# Nanobody substitutions against a LuxR family transcriptional regulator

The surface this nanobody covers on its target, a LuxR family transcriptional regulator, is built mostly of strands and loops. It mixes prolines, aliphatic side chains and tyrosines with polar and charged groups. All structures and binding outcomes here come from computation, not from experiment.

Target sequence: MKLAAILAATALFCSAPAFAEKSPLLGSWSVDTASLPVPEEQRPKSVIISFSEAEGGKWHMDVEITLADGTYSHGITTFALDGTLSPASGNPEADLAAARLPAPGVLIVGLSKGGVPGSFRVYAIQPDGDHQIETASYFNPDGTPYTRFNYFIRVK

Starting nanobody: DVQLVESGGGLVQPGGSLRLSCAASGRTSDIFGYGWFRQAPGKAREFVVAIEFYGYTEDAVSLEGRFTISRDNAKNTVYLQINSLRPEDTAVYYCASAEVPYGNSADAEEVYDYWGQGTLVTVSS

Folding the sequences together gives this model.
């Protein structure tokens, strides 16, 4: 009967693809400032990283820092997840970024400033879904590598 | 461009303390970190202490922790606190700023983009 053929076609056409599992990194993350290896009087009062979806499959990355003296810093980057270069503004470490999302819970962001390589940042969701670790890999001017990391806790 | 102006130098007695200031102006939003260096008469300029944007610090081990850097970002000012002053601390003290992250190389002068004129600290003998 025409109705059965139409319904089958409609079901196939009307089914929005099941949305791919959205990244558990999306949302807002607060650093554990007490764990930072920074003297208390110099330690940031807060560091909040937020990831949100943008047009065209891109992401917004917002980094909000309240420094020890209350000074506010706000870095904004909108990047594709395919390694395409994007400008970064308000970021003390970078004016260019490139990112990939090789797994739903792993974001890699390469950063540079003034034509000089900066750091690679890896944001990795932890098994409980409520923590993520930022690993920053840097190179000293003499070419030797060093790394540091920050623990982040999901906000709300 | 960034301009840096040191102040607070002067004559002090041994065992005393002194606080130097470095006021930054110009493109201060581009500053990633600050360093203090010093040059004693007839000597090469040497690293003292540095601070980067997130508050990480590095200091010259030979100075035995007597030199502490701090900053006030609202005033675009960085400070050098010098404690337990000795005659060998007599030097011109320079503030420097770096635009690009320098890792563990804060003691390398070539990573700093702008330098102040210096302020003289004299410790009486």
């Amino acid at each position: 009967m025409k109705l059965a053929a139409i319904l089958a076609a409609t079901a196939l056409f009307c089914s929005a693809p099941a949305f791919a599992e959205k990244s558990p990194l999306l949302g807002s993350w607060s650093v554990d400032t007490a764990s930072l290896p920074v003297p208390e009087e110099q330690r940031p009062k807060s560091v909040i990283i937020s990831f949100s979806e943008a047009e065209g499959g891109k992401w917004h990355m917002d980094v909000e820092i309240t420094l020890a003296d209350g000074t506010y810093s706000h870095g904004i980057t909108t990047f594709a997840l395919d390694g395409t270069l994007s400008p970064a503004s308000g970021n003390p470490e970078a004016d260019l970024a490139a990112a990939r999302l090789p797994a739903p819970g792993v974001l890699i962001v390469g950063l540079s400033k003034g034509g000089v390589p900066g750091s690679f940042r890896v944001y990795a969701i932890q098994p409980d879904g409520d923590h993520q670790i930022e690993t920053a890999s840097y190179f000293n001017p003499d070419g030797t590598p060093y790394t540091r990391f920050n623990y982040f806790i999901r906000v709300k | 461009d960034v301009q840096l102006v040191e102040s607070g130098g002067g004559l002090v007695q041994p065992g005393g303390s002194l606080r130097l200031s470095c006021a930054a102006s110009g493109r201060t939003s581009d500053i990633f970190g600050y360093g203090w260096f010093r040059q004693a008469p007839g000597k090469a300029r040497e690293f003292v202490v540095a601070i980067e944007f997130y508050g990480y610090t590095e200091d010259a081990v030979s100075l035995e922790g007597r030199f502490t850097i701090s900053r006030d970002n609202a005033k675009n000012t960085v400070y050098l606190q010098i404690n337990s002053l000795r005659p060998e601390d007599t030097a011109v003290y320079y503030c420097a700023s770096a635009e690009v992250p320098y890792g563990n190389s804060a003691d390398a002068e070539e990573v700093y983009d702008y330098w102040g004129q210096g302020t003289l600290v004299t410790v009486s003998s």

Residues are numbered sequentially along each chain, not by an antibody scheme. Target residues are always labelled as such, and all others belong to the binder. Each mutant is made from, and compared with, the parent sequence, meaning the best design up to that point.

In the starting model, CDR1 meets target E93 and K113. CDR2 sets aromatic side chains against target P37, V38, I65, L67 and P92, while CDR3 reaches target V116, N140 and P141.

## F32Y

On this prediction, F32Y would leave binding about the same. In CDR1, F32 rests against target E93, and the tyrosine ring does likewise. Its added hydroxyl finds no new partner, which may be why it makes so little difference. The parent sequence keeps F32.

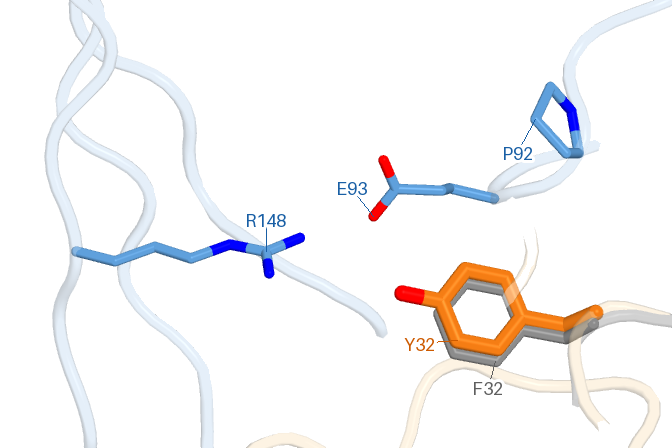
F32Y beside target P92, E93 and R148, with the old side chain in gray, the new one in orange and target residues in blue. Dashes in these pictures mark polar contacts in a single prediction; a bond that most other predictions lack is treated as absent in the text.

## F53W

Against the target, the F53W mutant is predicted to perform better than the parent sequence. In CDR2, F53 lies against target L67, S73 and P92. Tryptophan keeps target P92, trades the other two for target I65 and N91, and forms a hydrogen bond to target E93. The indole probably suits this partly polar patch because it offers a broad ring together with an NH donor, which phenylalanine lacks.

The neighbouring Y54 gives up target I65 and E93, including its hydrogen bond, and settles against target V38. Framework N73 gains packing with target D69. F53W is carried forward.

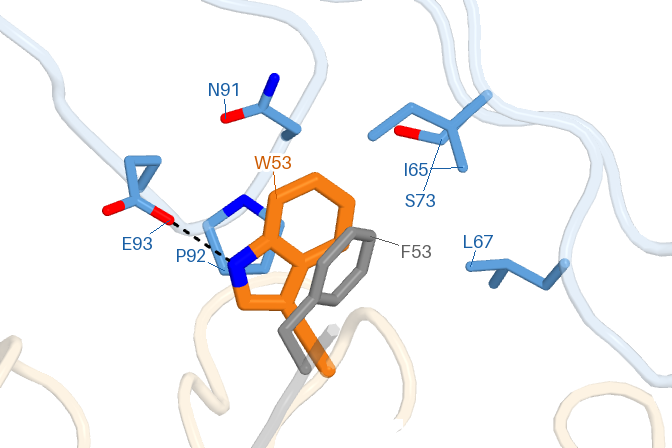
F53W among target I65, L67, S73, N91, P92 and E93.

## S105D

With S105D present, the binder's hold on the target is expected to loosen. In the parent sequence, S105 of CDR3 hydrogen-bonds to target N140 and sits against target P141. Aspartate touches both residues but loses the hydrogen bond, and it brings a negative charge close to target D142. Either the missing bond or the repulsion could account for the cost. P101 gains contact with target E93, but the mutant is set aside.

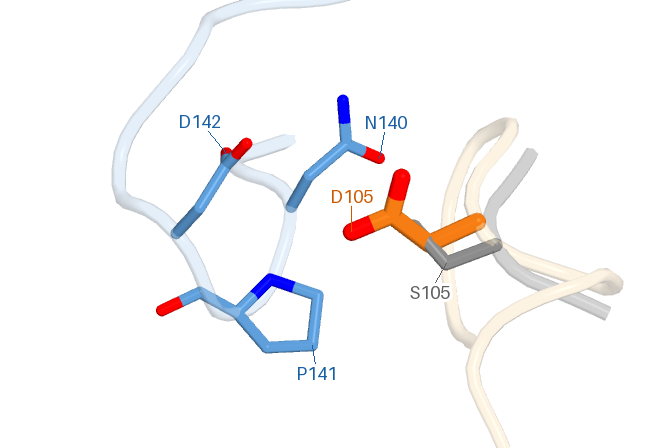
S105D beside target N140, P141 and D142.

## I31L, Y102F, G103S and S105D

In the mutant with I31L, Y102F, G103S and S105D, the modelled bond with the target is far weaker than in the parent sequence. Three of these positions have only glancing contacts beforehand: I31 of CDR1 with target P92, and Y102 and G103 of CDR3 with the region around target N140. S105 supplies a hydrogen bond to target N140.

The mutant cannot be placed reliably on the target, so there are no new contacts to interpret. S105D is unfavorable alone, but the larger loss cannot be assigned to any one substitution. None is kept.

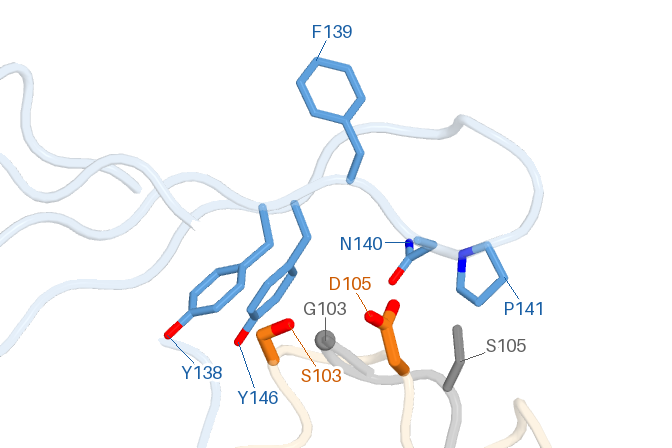
G103S and S105D with target Y138, F139, N140, P141 and Y146.

## W53R

By this prediction, W53R would make binding much weaker. W53 fits against target I65, N91 and P92 and donates a hydrogen bond to target E93. Arginine could in principle pair with that glutamate, yet the model finds no dependable bound arrangement. A flexible, charged chain seems a poor replacement for a broad ring on this surface. W53 stays.

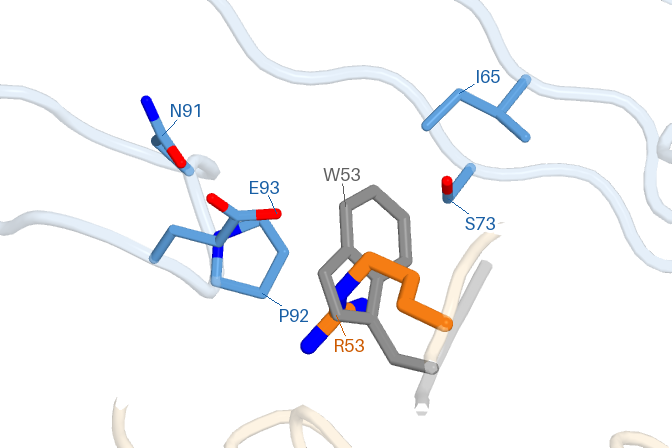
W53R with target I65, S73, N91, P92 and E93.

## P101G

The P101G mutant is computed to perform worse against the target than the parent sequence. The ring of P101, in CDR3, lies against target K113 and Y138, whereas glycine makes no lasting contact. Removing the ring also frees the backbone, so lost packing and a floppier loop are both plausible causes. Target R148 gains a salt bridge from E52 and a hydrogen bond from Y54, but these evidently do not compensate. P101 is retained.

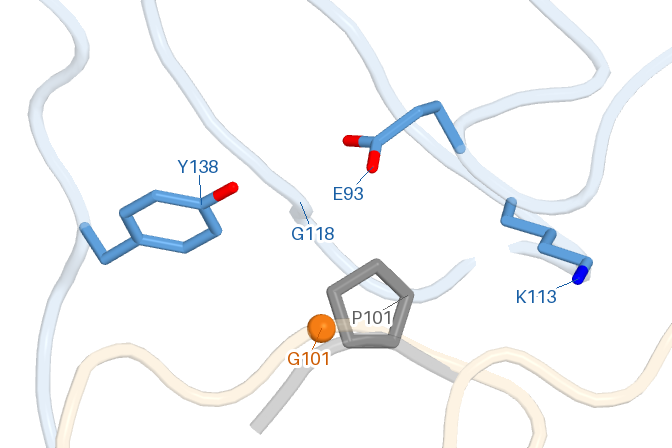
P101G with target E93, K113, G118 and Y138.

## I31F, F32D, I51F and T57Q

Once I31F, F32D, I51F and T57Q are present, the binder's hold is predicted to loosen greatly. In the parent's CDR1, I31 grazes target P92 and F32 rests on target E93. In CDR2, I51 meets target Q42, and T57 meets target P39 and Q42.

No trustworthy complex emerges for the mutant. F32D would replace a ring with a carboxylate next to a target glutamate, and the other three substitutions add bulk, but their effects cannot be separated. The parent sequence is unchanged.

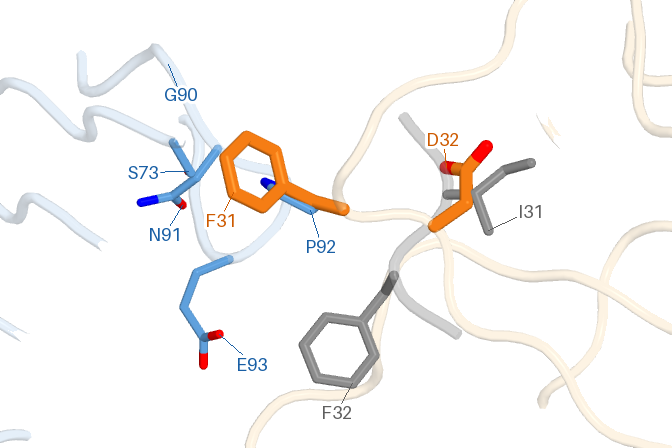
I31F and F32D, laid onto the parent's pose, with target S73, G90, N91, P92 and E93.

## F32Y, W53T, Y56W and P101S

In the mutant carrying F32Y, W53T, Y56W and P101S, predicted binding is far weaker than in the parent sequence. All four original residues touch the target: F32 at target E93, W53 around target P92, Y56 at target P37 and V38, and P101 at target K113 and Y138.

The mutant's position on the target is too uncertain to describe. F32Y is about neutral alone, so the loss of the rings at 53 and 101 is a reasonable suspicion, though Y56W may also contribute. The set is dropped.

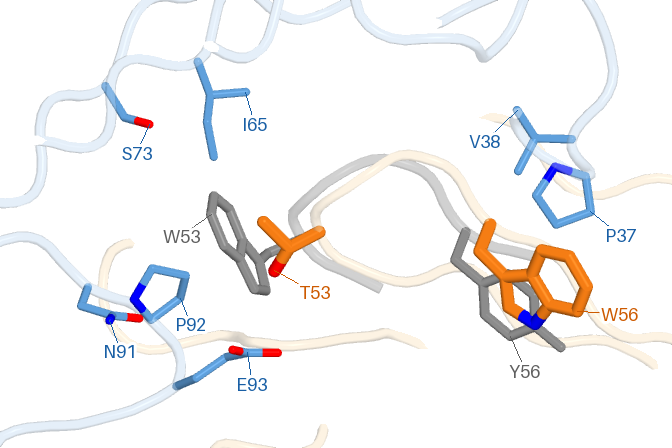
W53T and Y56W with target P37, V38, I65, N91, P92 and E93.

## D30G

On this prediction, D30G would make essentially no difference to binding. D30 in CDR1 forms a backbone hydrogen bond with target K113, and glycine preserves it. Although an aspartate near a lysine suggests a salt bridge, the modelled contact does not appear to need the acidic side chain. The parent sequence keeps D30.

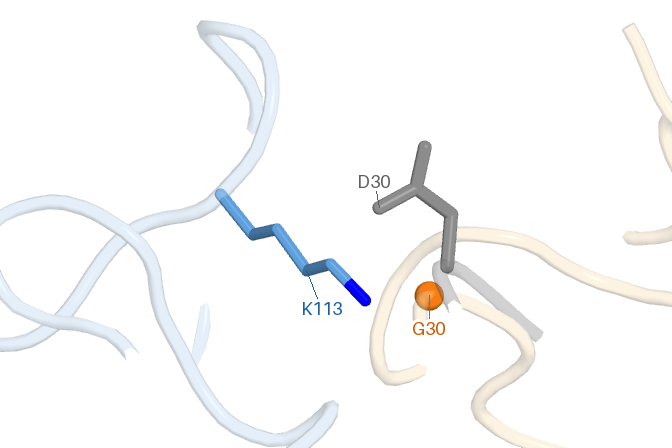
D30G beside target K113.

## Y102I

Against the target, the Y102I mutant is predicted to perform far worse than the parent sequence. Y102 in CDR3 only brushes target N140 and P141, and isoleucine only brushes target Y146, so the direct contacts do not explain a loss this large.

More changes elsewhere. W53 loses its contact with target N91 and its hydrogen bond to target E93, and Y54 leaves target V38. New packing appears between F32 and target P92, Y56 and target R148, and P101 and target E93. One reading is that Y102 supports a loop shape or binding angle that the beta-branched isoleucine disturbs. Y102 stays.

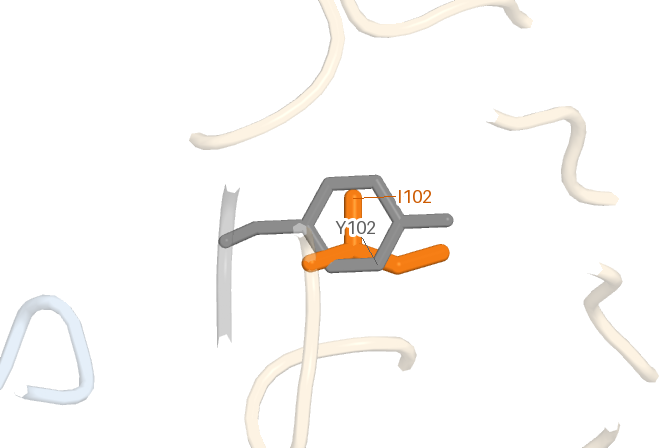
Y102I, with no target residue close enough to be drawn.

## Y54M, E99D, N104D and S105D

Provided Y54M, E99D, N104D and S105D are present together, the binder's hold is expected to tighten. In CDR2, Y54 leans on target V38, whereas methionine reaches target I65, a natural partner for a flexible nonpolar chain.

In CDR3, D99 preserves the backbone hydrogen bond to target K113. D104 keeps the asparagine's hydrogen bonding to target N140 and its packing with target Y146. D105 now rests on target N140 and bonds to it through the backbone, leaving target P141 and lying near the like charge of target D142.

Elsewhere, Y56 gains packing and a hydrogen bond with target R148, F32 gains target P92, and V100 loses target K113. No single substitution can take the credit. S105D, unfavorable alone, may be accommodated differently here or simply outweighed. All four enter the parent sequence.

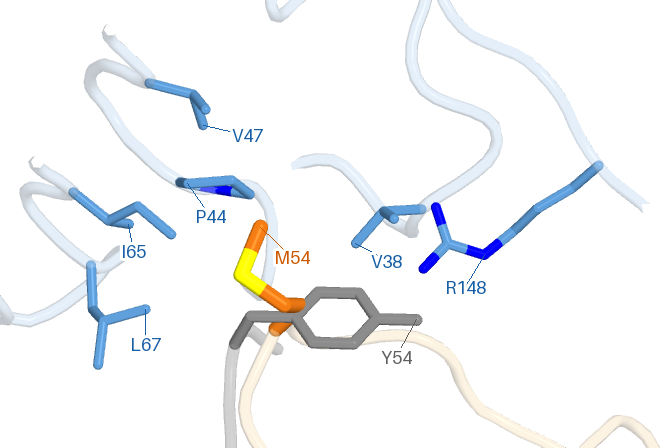
Y54M with target V38, P44, V47, I65, L67 and R148.

## W53L

In the W53L mutant, the computed bond with the target is much weaker than in the new parent sequence. There, W53 contacts target I65, N91, P92 and E93 and hydrogen-bonds to the last. With leucine, the model settles on no convincing complex. Leucine is smaller, is not flat and has no side-chain donor, which suggests that hydrophobicity alone is not enough here. W53 is retained.

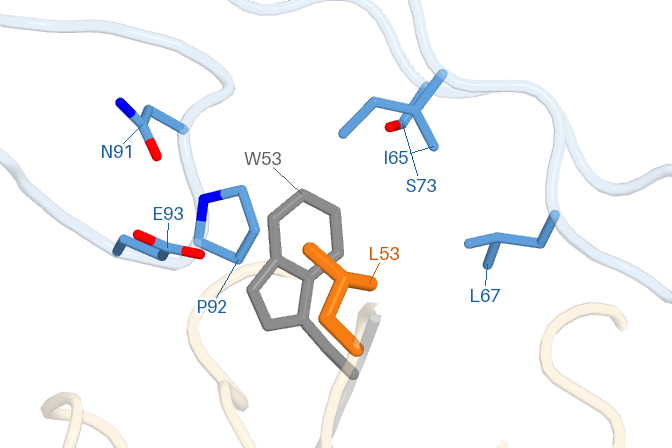
W53L among target I65, L67, S73, N91, P92 and E93.

## I51W, D99N, D104T and D105E

As modelled, I51W, D99N, D104T and D105E would together make binding far weaker. In the parent sequence, I51 touches target Q42, D99 has a backbone bond to target K113, and D104 and D105 both bond to target N140.

The mutant has no reliable placement. Tryptophan might crowd position 51, or the altered shapes at 104 and 105 might upset the hydrogen bonding, but the cause remains unresolved. None of these is carried forward.

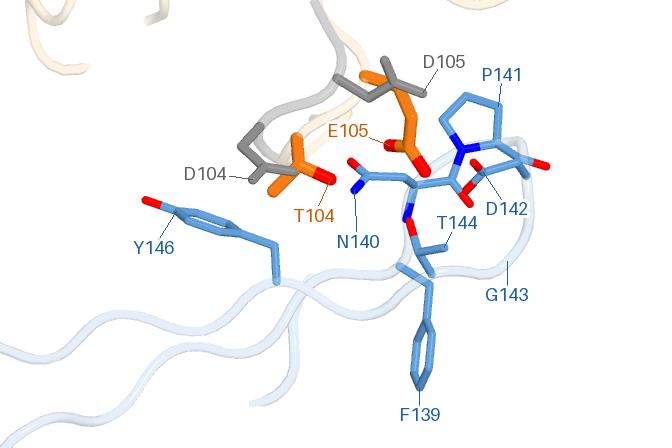
D104T and D105E, laid onto the parent's pose, with target N140, P141, D142 and Y146.

## W53M, G103R, D104V and E110F

The mutant with W53M, G103R, D104V and E110F is predicted to perform far worse than the parent sequence. Of the tryptophan's partners, methionine keeps only target P92. In CDR3, R103 loses the glycine's backbone bond to target N140 and merely skims target P141 and Y146. V104 still meets target Y146 but no longer bonds to target N140, while F110 rests on target P141 as E110 does.

E52 gains a salt bridge to target R148, M54 gains target P44, and N73 gains target L67. Against this, F32 leaves target P92, P101 leaves target Y138, and Y56 loses its hydrogen bond to target R148. The loss probably reflects damage at both CDR2 and CDR3. The parent sequence stands.

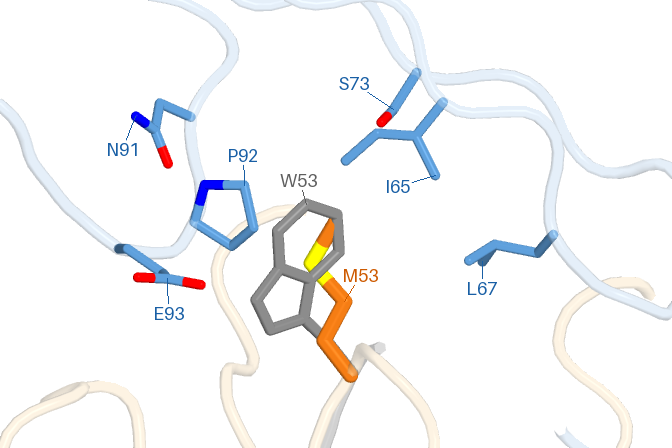
W53M with target I65, L67, S73, N91, P92 and E93.

## W53F, M54Y, Y102I and D104G

With W53F, M54Y, Y102I and D104G in place, the binder's hold is expected to loosen sharply. The first two restore the starting residues where W53 and M54 now share target I65. Y102 only grazes target Y138, while D104 engages target N140 and Y146.

The model cannot position this mutant with confidence. The result agrees with the earlier preference for tryptophan at 53 and the cost of Y102I, though it isolates neither. The set is not kept.

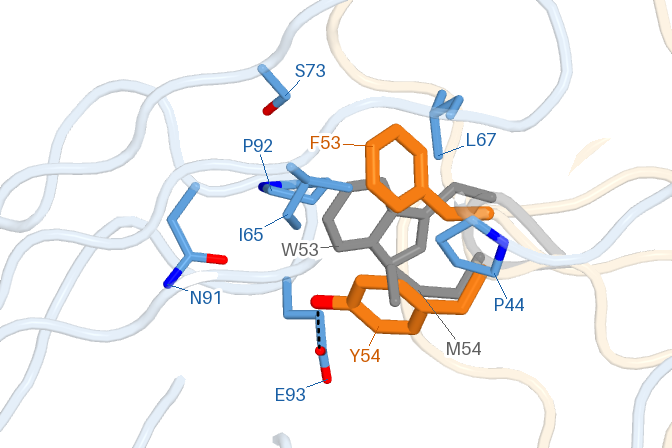
W53F and M54Y with target P44, I65, L67, N91, P92 and E93.

## The resulting design

The best design overall carries F53W, Y54M, E99D, N104D and S105D. It is predicted to bind far better than the starting nanobody, and its interface is modelled with moderate confidence.

Final sequence: DVQLVESGGGLVQPGGSLRLSCAASGRTSDIFGYGWFRQAPGKAREFVVAIEWMGYTEDAVSLEGRFTISRDNAKNTVYLQINSLRPEDTAVYYCASADVPYGDDADAEEVYDYWGQGTLVTVSS

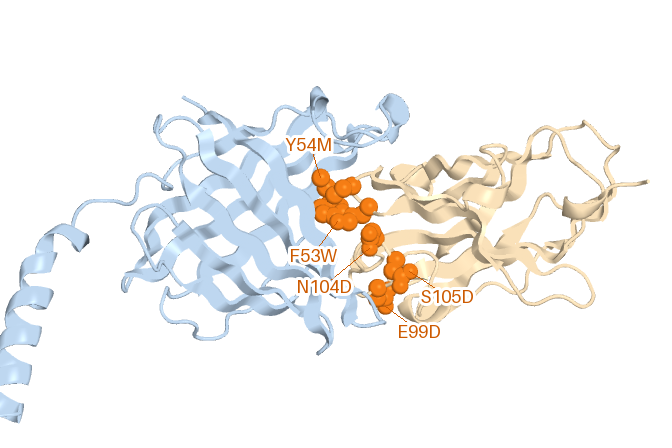
The whole final complex, with the target in pale blue, the binder in pale orange and side chains that differ from the start as orange spheres.

## What this target wants from a binder

The predictions most clearly favor tryptophan at 53, where a broad ring covers target I65, N91 and P92 and donates a hydrogen bond to target E93. Phenylalanine does less well, and leucine and arginine do far worse. Nearby, the favored design has nonpolar M54 on target I65 and aromatic Y56 across target P37, V38 and R148, although neither position is tested alone.

In CDR3, the predictions favor proline at 101 and tyrosine at 102, even though the tyrosine hardly meets the target. G103, D104 and D105 hydrogen-bond to target N140, an arrangement supported only by combined substitutions. CDR1 allows some latitude, accepting glycine at 30 or tyrosine at 32.

On these predictions, the changes to avoid are shrinking or charging position 53, removing the ring at 101, placing isoleucine at 102, and adding aspartate at 105 by itself beside target D142.